# Antibody side chains at the surface of a DUF5067 domain

The antibody Fv covers a surface of the DUF5067 domain-containing protein made mostly of loops, with helices alongside, where acidic side chains lie among hydrophobic ones.

Target: MTKVSFYNGLTADDKKLIVFDYEITNKTNKQIDAIAGWQAVFKAYQSNPNTAGELTVGALPADTSEQILNDQTQTIKKGGTVHCRAAYELASDTKNVTLKAYKGDGGRYLGKHVYKIGTFQDQEFDVGVN

Starting design: VH: QVQLQESGPGLVAPSQSLSITCTVSGFSLTSYGVNWVRQPPGKGLEWLGMITREGITAYNSALKSRLSISKDNSKSQVFLKMNSLHTDDTARYYCARAENSGLYYWGQGTTVTVSS VL: DIVLTQSPASLSASVGETVTITCRASGNVLNLMAWYQQKQGKSPQLLVYYADNLADGVPSRFSGSGSGTQYSLKINSLQPDDFGSYYCQHNYARFTFGGGTKLEIK

The predicted pose of the binder on its target:
């Protein structure tokens, strides 16, 4: 299952992001690197009539839990499920984001999903102090 | 011209609290966040935390229980507070603004000595 | 958290030499790696961002490279002004610095 969120400035350099939250389950006898797996399959785009429009991989939002950070950098045992995040820097605040899937780097096109820009995740300021 | 300048107490006793102010000019705190970094004498750089333009904070996990970052957008000031000081907290403290995923603009830093 | 291991911790070299400093991450930082120079008594200065992009005003004799968990800063034809300390730093989830490399004149 993949959840999509949009972030406004919740990185060290205040980049706007599209963020994918997903779970991966290792059903194989091989050890799996979740980050490498996602990057090998998926590429994100925002339409540009003159170029491919591929988005830059972004830093994770600062509110990413320690559990996600620790789990996604470790090898997943057979039968193990981890929660992972992937982030991309937005090139446009308004254009749709297309996530394309391939069977590995340079492999067969598997499909796409198109996401409209949603509500940016803003943390509320503390009331009364600052 | 982007500038950041730290102002702190100089000397503080152990177990007390540290407060440092970063005053910024040349940009708005509603448009950019600010990072805090420290450097003990003769040692390396340590990221402490940050506050975003939206006022959201993140902290170095090893120090999180003792740190608080806040700001006043109208005064162009960012505040660092650290509680329960140890002599190991002796360092030069910097505020910095990121650009292109790097800390491009730095203040000159302010030295804080934690000693009896 | 992702730990950065910088090598070497110190390095002696002569003007005109070429040196390479390395930074190894304990987990993939997806090219979100920066390099800083710090001269004694001064604030750090950004040299490289996104692993291989030079910051404005940085001489072309500096270059960054790497991907995944392995990154390097190369300085060609050392100048007297290049001696000082160098730090790598990732910002994949939170900013973490390497332990530093002191570059001294031989």
């Amino acid at each position: 299952m993949t959840k999509v969120s949009f972030y406004n400035g919740l990185t060290a350099d205040d980049k706007k992001l599209i963020v994918f939250d997903y779970e991966i389950t290792n059903k194989t006898n091989k050890q799996i690197d979740a980050i490498a797996g996602w990057q090998a399959v998926f590429k994100a785009y925002q339409s540009n009539p003159n170029t491919a429009g591929e988005l830059t991989v972004g830093a994770l939002p600062a509110d990413t839990s320690e559990q996600i950070l620790n789990d996604q950098t470790q090898t997943i045992k057979k039968g193990g499920t981890v929660h992972c995040r992937a982030a991309y820097e937005l090139a446009s605040d308004t254009k749709n984001v297309t996530l394309k899937a391939y069977k590995g780097d340079g492999g067969r096109y598997l499909g796409k999903h198109v996401y409209k820009i949603g509500t940016f995740q803003d943390q509320e300021f503390d009331v009364g102090v600052n | 011209q982007v500038q950041l300048q730290e102002s702190g107490p100089g000397l503080v006793a152990p177990s007390q609290s540290l407060s440092i102010t970063c005053t910024v000019s040349g940009f708005s705190l509603t448009s950019y966040g600010v990072n805090w970094v420290r450097q003990p004498p003769g040692k390396g750089l340590e990221w402490l935390g940050m506050i975003t333009r939206e006022g959201i904070t993140a902290y170095n996990s090893a120090l999180k229980s003792r740190l608080s970052i806040s700001k006043d957008n109208s005064k162009s000031q960012v505040f660092l507070k650290m509680n329960s000081l140890h002599t190991d907290d002796t360092a030069r403290y910097y505020c910095a603004r990121a650009e292109n995923s790097g800390l491009y603009y730095w203040g000159q830093g302010t030295t804080v000595t934690v000693s009896s | 958290d992702i730990v950065l291991t910088q090598s070497p911790a110190s390095l002696s070299a002569s003007v005109g030499e070429t040196v390479t400093i390395t930074c190894r991450a304990s987990g993939n930082v997806l090219n979100l790696m920066a390099w800083y120079q710090q001269k004694q008594g001064k604030s750090p200065q950004l040299l490289v961002y996104y692993a291989d992009n030079l910051a404005d005003g940085v001489p072309s004799r500096f270059s960054g490279s790497g991907s995944g968990t392995q990154y390097s800063l190369k300085i060609n034809s050392l100048q007297p002004d290049d001696f000082g300390s160098y730090y790598c730093q990732h910002n994949y989830a939170r900013f973490t610095f390497g332990g530093g490399t002191k570059l001294e004149i031989k």

All structures here, and all gains, losses and ties, are computed rather than measured. Antibody residues are marked HC (heavy chain) or LC (light chain) and numbered sequentially along each chain; unmarked residues belong to the target. Each mutant is made from, and compared with, the working design, the best so far.

## Heavy-chain CDR-H2

Problem 1. Say what HC Glu54 to Ile with HC Ile56 to Tyr does to the interaction.

Solution. It tightens the predicted interaction, and both replacements are kept. HC Glu54 sat near the like-charged Asp122, whereas isoleucine rests against Gly9 and Leu10. HC Tyr56 retains Leu10 and trades Gln123 for Ala62, while HC Asn100 gains a hydrogen bond to Lys15. Reduced repulsion and better packing may both contribute.

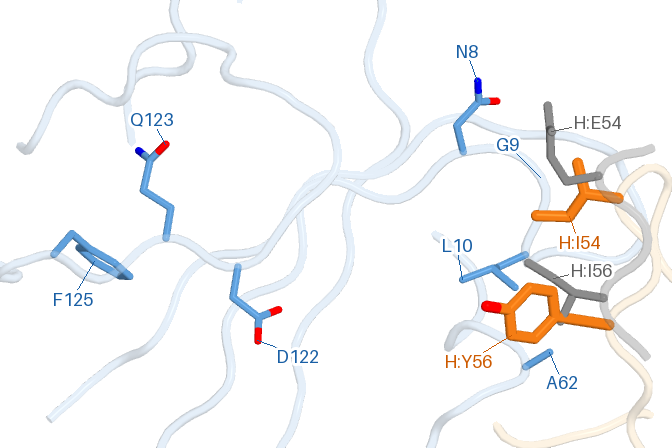
HC Glu54 to Ile and HC Ile56 to Tyr, old side chains gray and new orange, with target residues including Gly9, Leu10, Ala62 and Asp122 in blue. Only one of the repeated predictions is pictured each time, with dashes for its possible hydrogen bonds; the discussion ignores those that don't recur across predictions.

Problem 2. Can the HC Ala58 to Ser mutant out-bind the working design?

Solution. Yes, it is predicted to, and serine stays. Either side chain only grazes Ala62, so local contacts do not explain the gain. The effect may be indirect: the backbones of HC Gly33 and HC Arg53 now hydrogen-bond to Asp14.

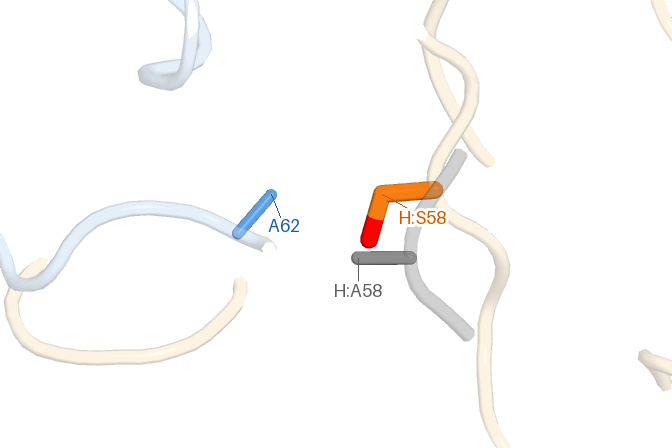
HC Ala58 to Ser beside Ala62.

Problem 3. Does HC Arg53 to Gln with HC Ser58 to Ala weaken the interaction?

Solution. No, modelled binding is essentially unaffected, and the working design stands. Glutamine preserves arginine's hydrogen bond to Asn8 and its packing against Asp14, though the backbone bond to Asp14 goes. HC Ala58 still skims Ala62. Positive charge at HC 53 seems dispensable.

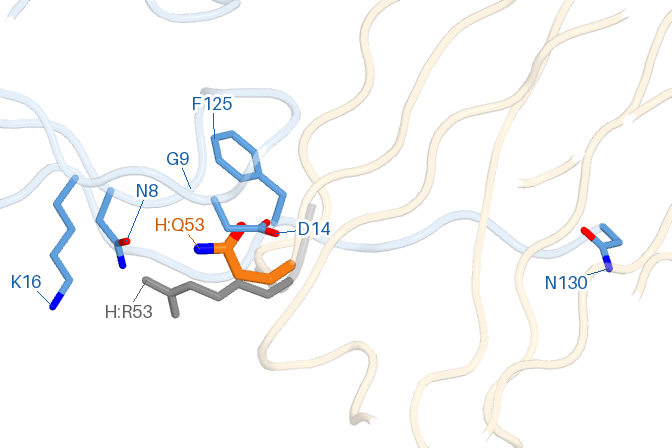
HC Arg53 to Gln near Asn8 and Asp14.

## Around the Asn8–Lys15 loop and the helices

Problem 4. Say what HC Gly33 to Ala, HC Ile54 to Glu and HC Ala98 to Leu do together.

Solution. They greatly loosen the predicted interaction and are dropped. The antibody shifts: HC 33 loses its bond to Asp14, and HC 98 moves from Asp13 to Leu10. Glutamate again faces Asp122, making repulsion a plausible, though not isolated, cause.

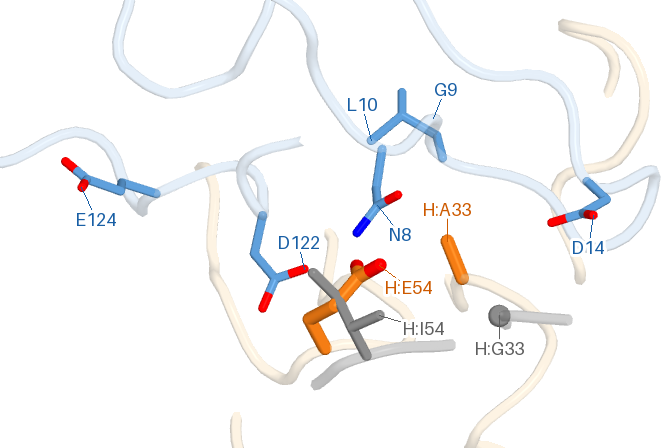
HC Ile54 to Glu and HC Gly33 to Ala near Leu10, Asp14 and Asp122.

Problem 5. Can a mutant with HC Ile54 to Leu, LC Asn28 to Ile and LC Arg94 to Gly out-bind the working design?

Solution. No, its computed binding falls short. HC Leu54 still meets Asp122, and LC Ile28 touches Ala36 as well as Ile35. Glycine, however, erases the CDR-L3 salt bridge to Glu66, probably the main cost.

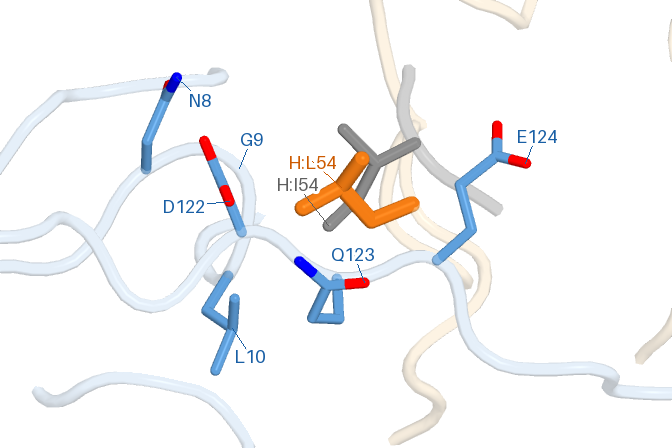
HC Ile54 to Leu near Gly9, Asp122 and Glu124.

Problem 6. Does HC Gly33 to Thr with LC Leu30 to Ile weaken the interaction?

Solution. Yes, it is predicted to, so neither stays. Threonine adds hydrogen bonds from CDR-H1 to Asp14 and the Thr11 backbone, but HC Arg53 loses its backbone bond to Asp14. In CDR-L1, isoleucine keeps Ile35 and Val57 but misses Gln39. New hydrogen bonds apparently need not repay a disturbed fit.

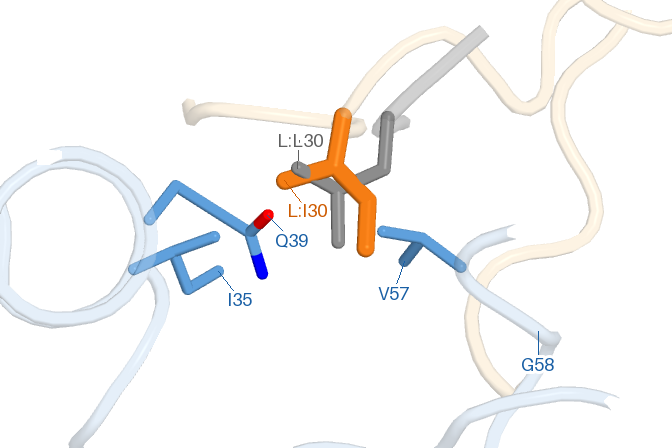
LC Leu30 to Ile beside Ile35, Gln39 and Val57.

Problem 7. Say what HC Gly33 to Ala with LC Met33 to Leu does to the interaction.

Solution. Nothing notable: predicted binding holds, and the working design is unchanged. Alanine keeps the backbone bond to Asp14 and sets its methyl against Ala12. Neither residue at LC 33 steadily touches the target. HC Ala33 alone is therefore unlikely to explain Problem 4.

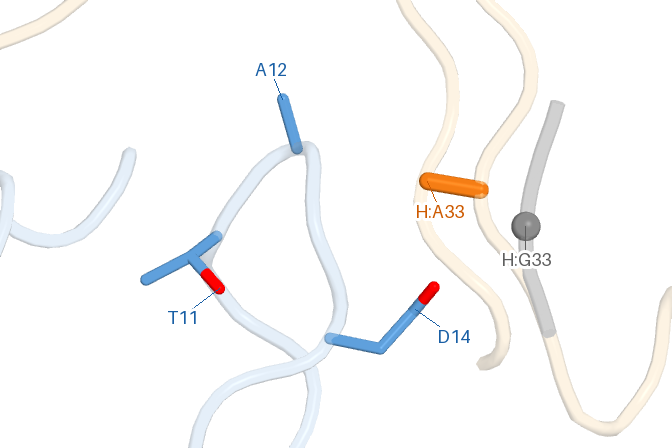
HC Gly33 to Ala beside Thr11, Ala12 and Asp14.

Problem 8. Can a mutant with HC Tyr32 to His, LC Asn91 to His and LC Phe95 to Ile out-bind the working design?

Solution. Yes, in the prediction it can, and all three carry forward. LC His91 settles against Ala12 and Ala59, which asparagine only brushed. LC Ile95 retains Ala12, and HC 32 stays at the fringe of Asp14. LC Tyr92 gains contact with Leu69 and Thr73, suggesting that CDR-L3 seats better, though no single replacement can take the credit.

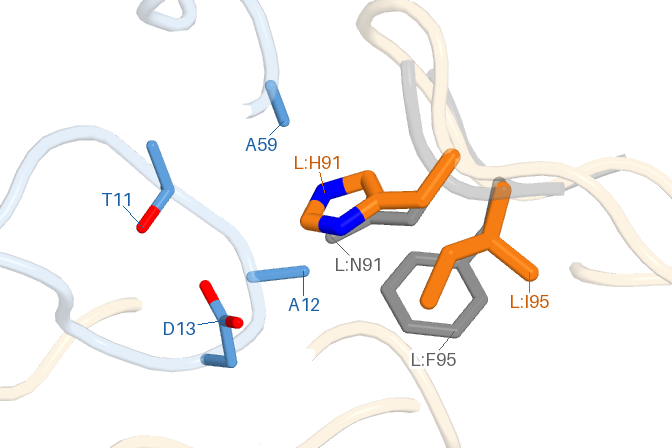
LC Asn91 to His and LC Phe95 to Ile near Ala12, Asp13 and Ala59.

## Facing Asp13, Ile35 and Glu66

Problem 9. Do HC Ser31 to Thr, HC Ser101 to Asp and LC Leu30 to Lys weaken the interaction?

Solution. Yes, modelled binding weakens sharply, and they are discarded. HC 101 exchanges a backbone hydrogen bond to Asp13 for a negative charge near Asp13 and Glu89. LC Lys30 keeps Val57 but loses Ile35 and Gln39, while HC 31 remains marginal. Repulsion and lost packing probably both hurt.

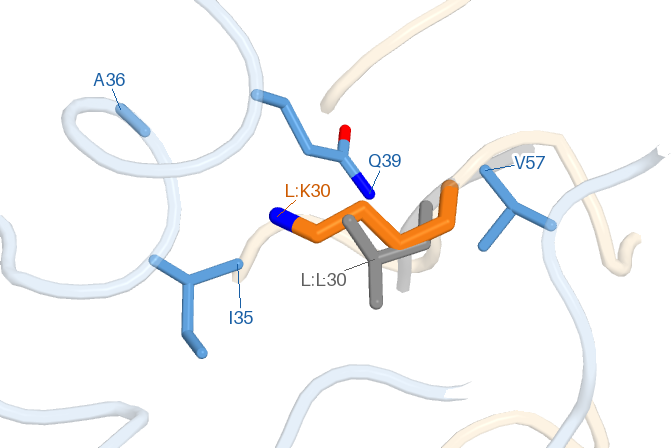
LC Leu30 to Lys near Ile35, Gln39 and Val57.

Problem 10. Can a mutant with HC Gly33 to Glu, LC Asn28 to Ala and LC Leu30 to Gln out-bind the working design?

Solution. No, it is expected to fall far short. HC 33 bonds to the Asp13 backbone instead of Asp14, and HC Asn35 and HC Met50 lose Ala12. Both light-chain positions keep their partners. A long acidic side chain may disrupt this acidic loop, and polar glutamine may suit Ile35 and Val57 poorly.

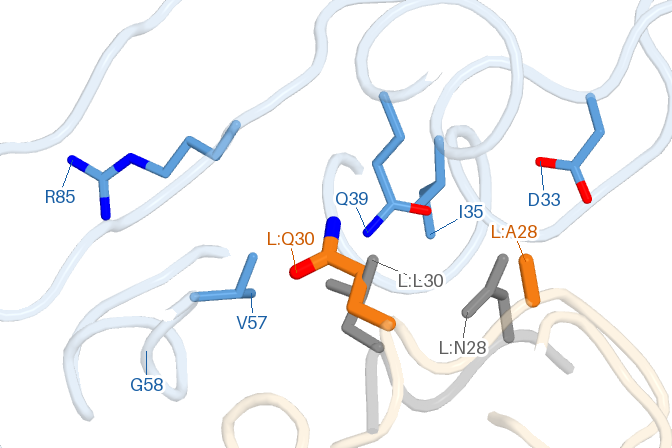
LC Leu30 to Gln and LC Asn28 to Ala near Ile35, Gln39 and Val57.

Problem 11. Do HC Thr30 to Ala, HC Asn100 to Ser and LC Arg94 to Lys weaken the interaction?

Solution. Yes, predicted binding weakens, and none is kept. Lysine preserves the Glu66 salt bridge, and HC 30 goes from no steady contact to grazing Glu124. The shorter HC Ser100 loses the hydrogen bond to Lys15, one likely contributor.

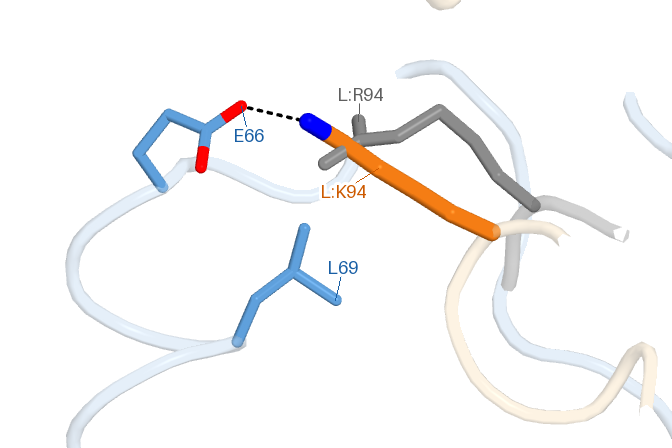
LC Arg94 to Lys beside Glu66 and Leu69.

Problem 12. Say what HC Arg53 to Thr, HC Ser101 to Thr and LC Arg94 to Asn do together.

Solution. They loosen the computed interaction severely and are rejected. HC 53 loses its bonds to Asn8 and Asp14, HC 101 its bond to Asp13, and LC 94 its bridge to Glu66. Threonine and asparagine presumably lack the reach of the arginines.

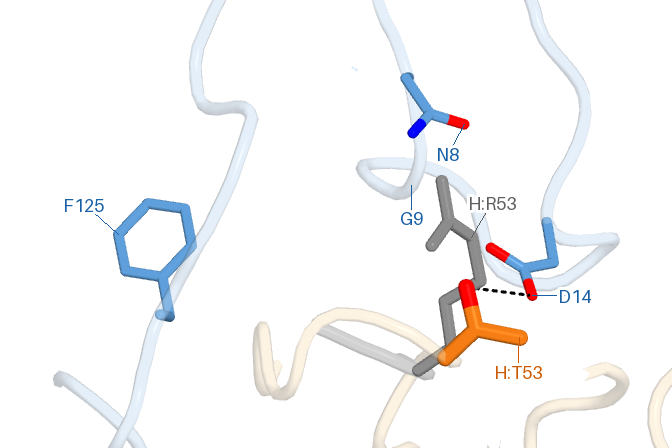
HC Arg53 to Thr near Asn8 and Asp14.

## CDR-H3 and the rim of CDR-H2

Problem 13. Can a mutant with HC Ala98 to Leu and HC Glu99 to Ser out-bind the working design?

Solution. No, predicted binding falls short. Leucine touches Ala12 as well as Asp13, while serine gives up glutamate's faint contact with Asp13. Hydrogen bonds from HC Asn35 to Ala12 and HC Arg53 to Asp14 disappear, which may outweigh the added packing.

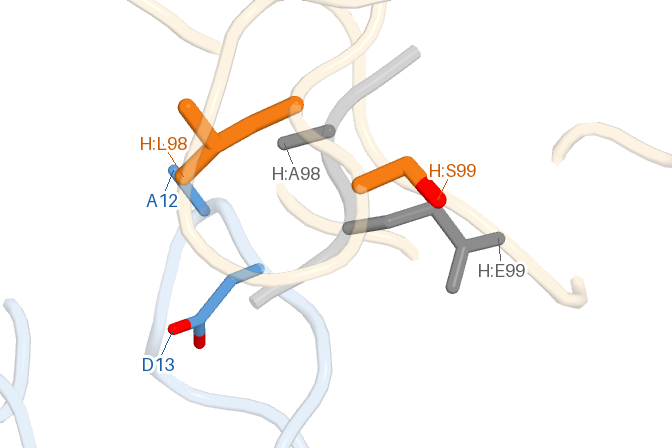
HC Ala98 to Leu and HC Glu99 to Ser beside Ala12 and Asp13.

Problem 14. Does HC Gly55 to Tyr with HC Glu99 to Ser weaken the interaction?

Solution. Yes, the modelled interaction weakens, and neither stays. Glycine lay at the edge of Asp126; tyrosine finds no steady partner, nor does serine. The same HC Asn35 and HC Arg53 bonds vanish, casting suspicion on the shared HC Ser99, although it is not tested alone.

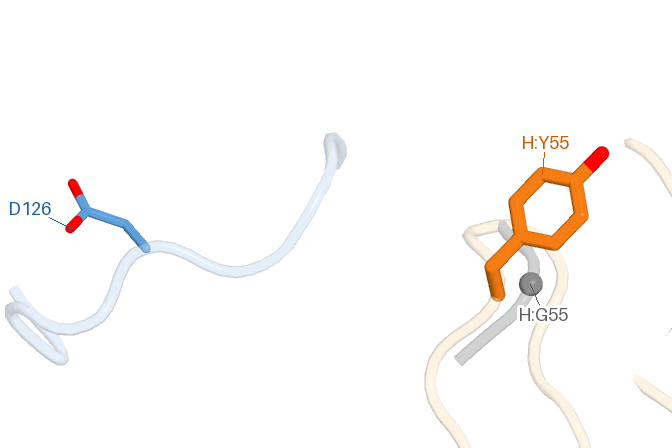
HC Gly55 to Tyr near Asp126.

Problem 15. Say what HC Thr30 to Ile, HC Gly55 to Arg and HC Ala98 to Leu do together.

Solution. Nothing notable: predicted binding holds, and the working design stands. Arginine gains a salt bridge to Glu124 and a hydrogen bond to the Asn130 backbone. HC Leu98 reaches Ala12 as LC Ile95 loses it, and HC 30 stays clear of the target. Gains and losses may cancel.

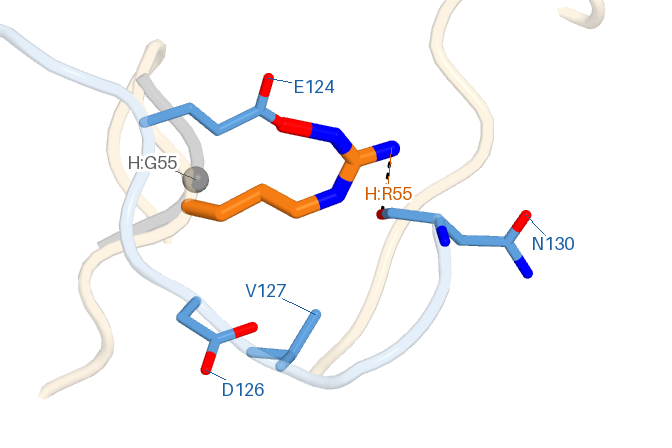
HC Gly55 to Arg near Glu124, Asp126 and Asn130.

## The whole interface

The best design is the mutant of Problem 8, predicted to bind far better than the start. It carries HC Tyr32 to His, HC Glu54 to Ile, HC Ile56 to Tyr, HC Ala58 to Ser, LC Asn91 to His and LC Phe95 to Ile.

Final design: VH: QVQLQESGPGLVAPSQSLSITCTVSGFSLTSHGVNWVRQPPGKGLEWLGMITRIGYTSYNSALKSRLSISKDNSKSQVFLKMNSLHTDDTARYYCARAENSGLYYWGQGTTVTVSS VL: DIVLTQSPASLSASVGETVTITCRASGNVLNLMAWYQQKQGKSPQLLVYYADNLADGVPSRFSGSGSGTQYSLKINSLQPDDFGSYYCQHHYARITFGGGTKLEIK

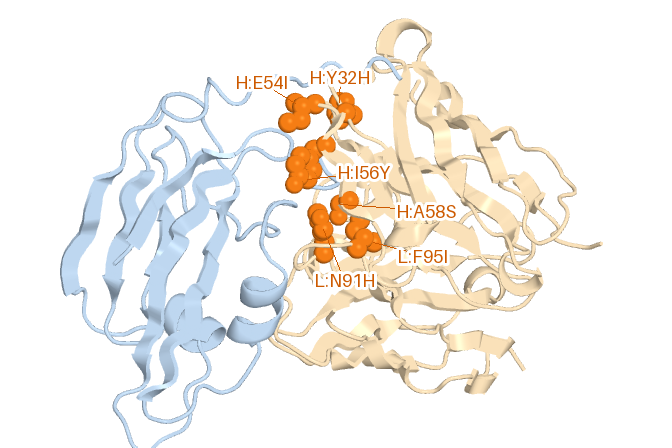
The final complex, target pale blue and antibody pale orange, with side chains that differ from the start as orange spheres.

The predictions favor surrounding the Asn8–Lys15 loop with hydrogen bonds, using glycine or alanine at HC 33, a long polar side chain at HC 53, and HC Asn35, HC Asn100 and HC Ser101. They favor packing by HC Ile54 and HC Tyr56 over Gly9 and Leu10, and by LC His91 and LC Ile95 against Ala12, with HC Ser58 perhaps helping indirectly. Toward the helices, they favor hydrophobic LC Leu30 and a positive LC 94 facing Glu66, with the unvaried LC Tyr92 spanning Leu60 and Leu69.

Judging from combined replacements, they disfavor acids at HC 33, HC 54 and HC 101, polar side chains at LC 30, and short ones at HC 53 or LC 94. New contacts bring no assured predicted gain when they cost the hydrogen bonds around Ala12, Asp13 and Asp14.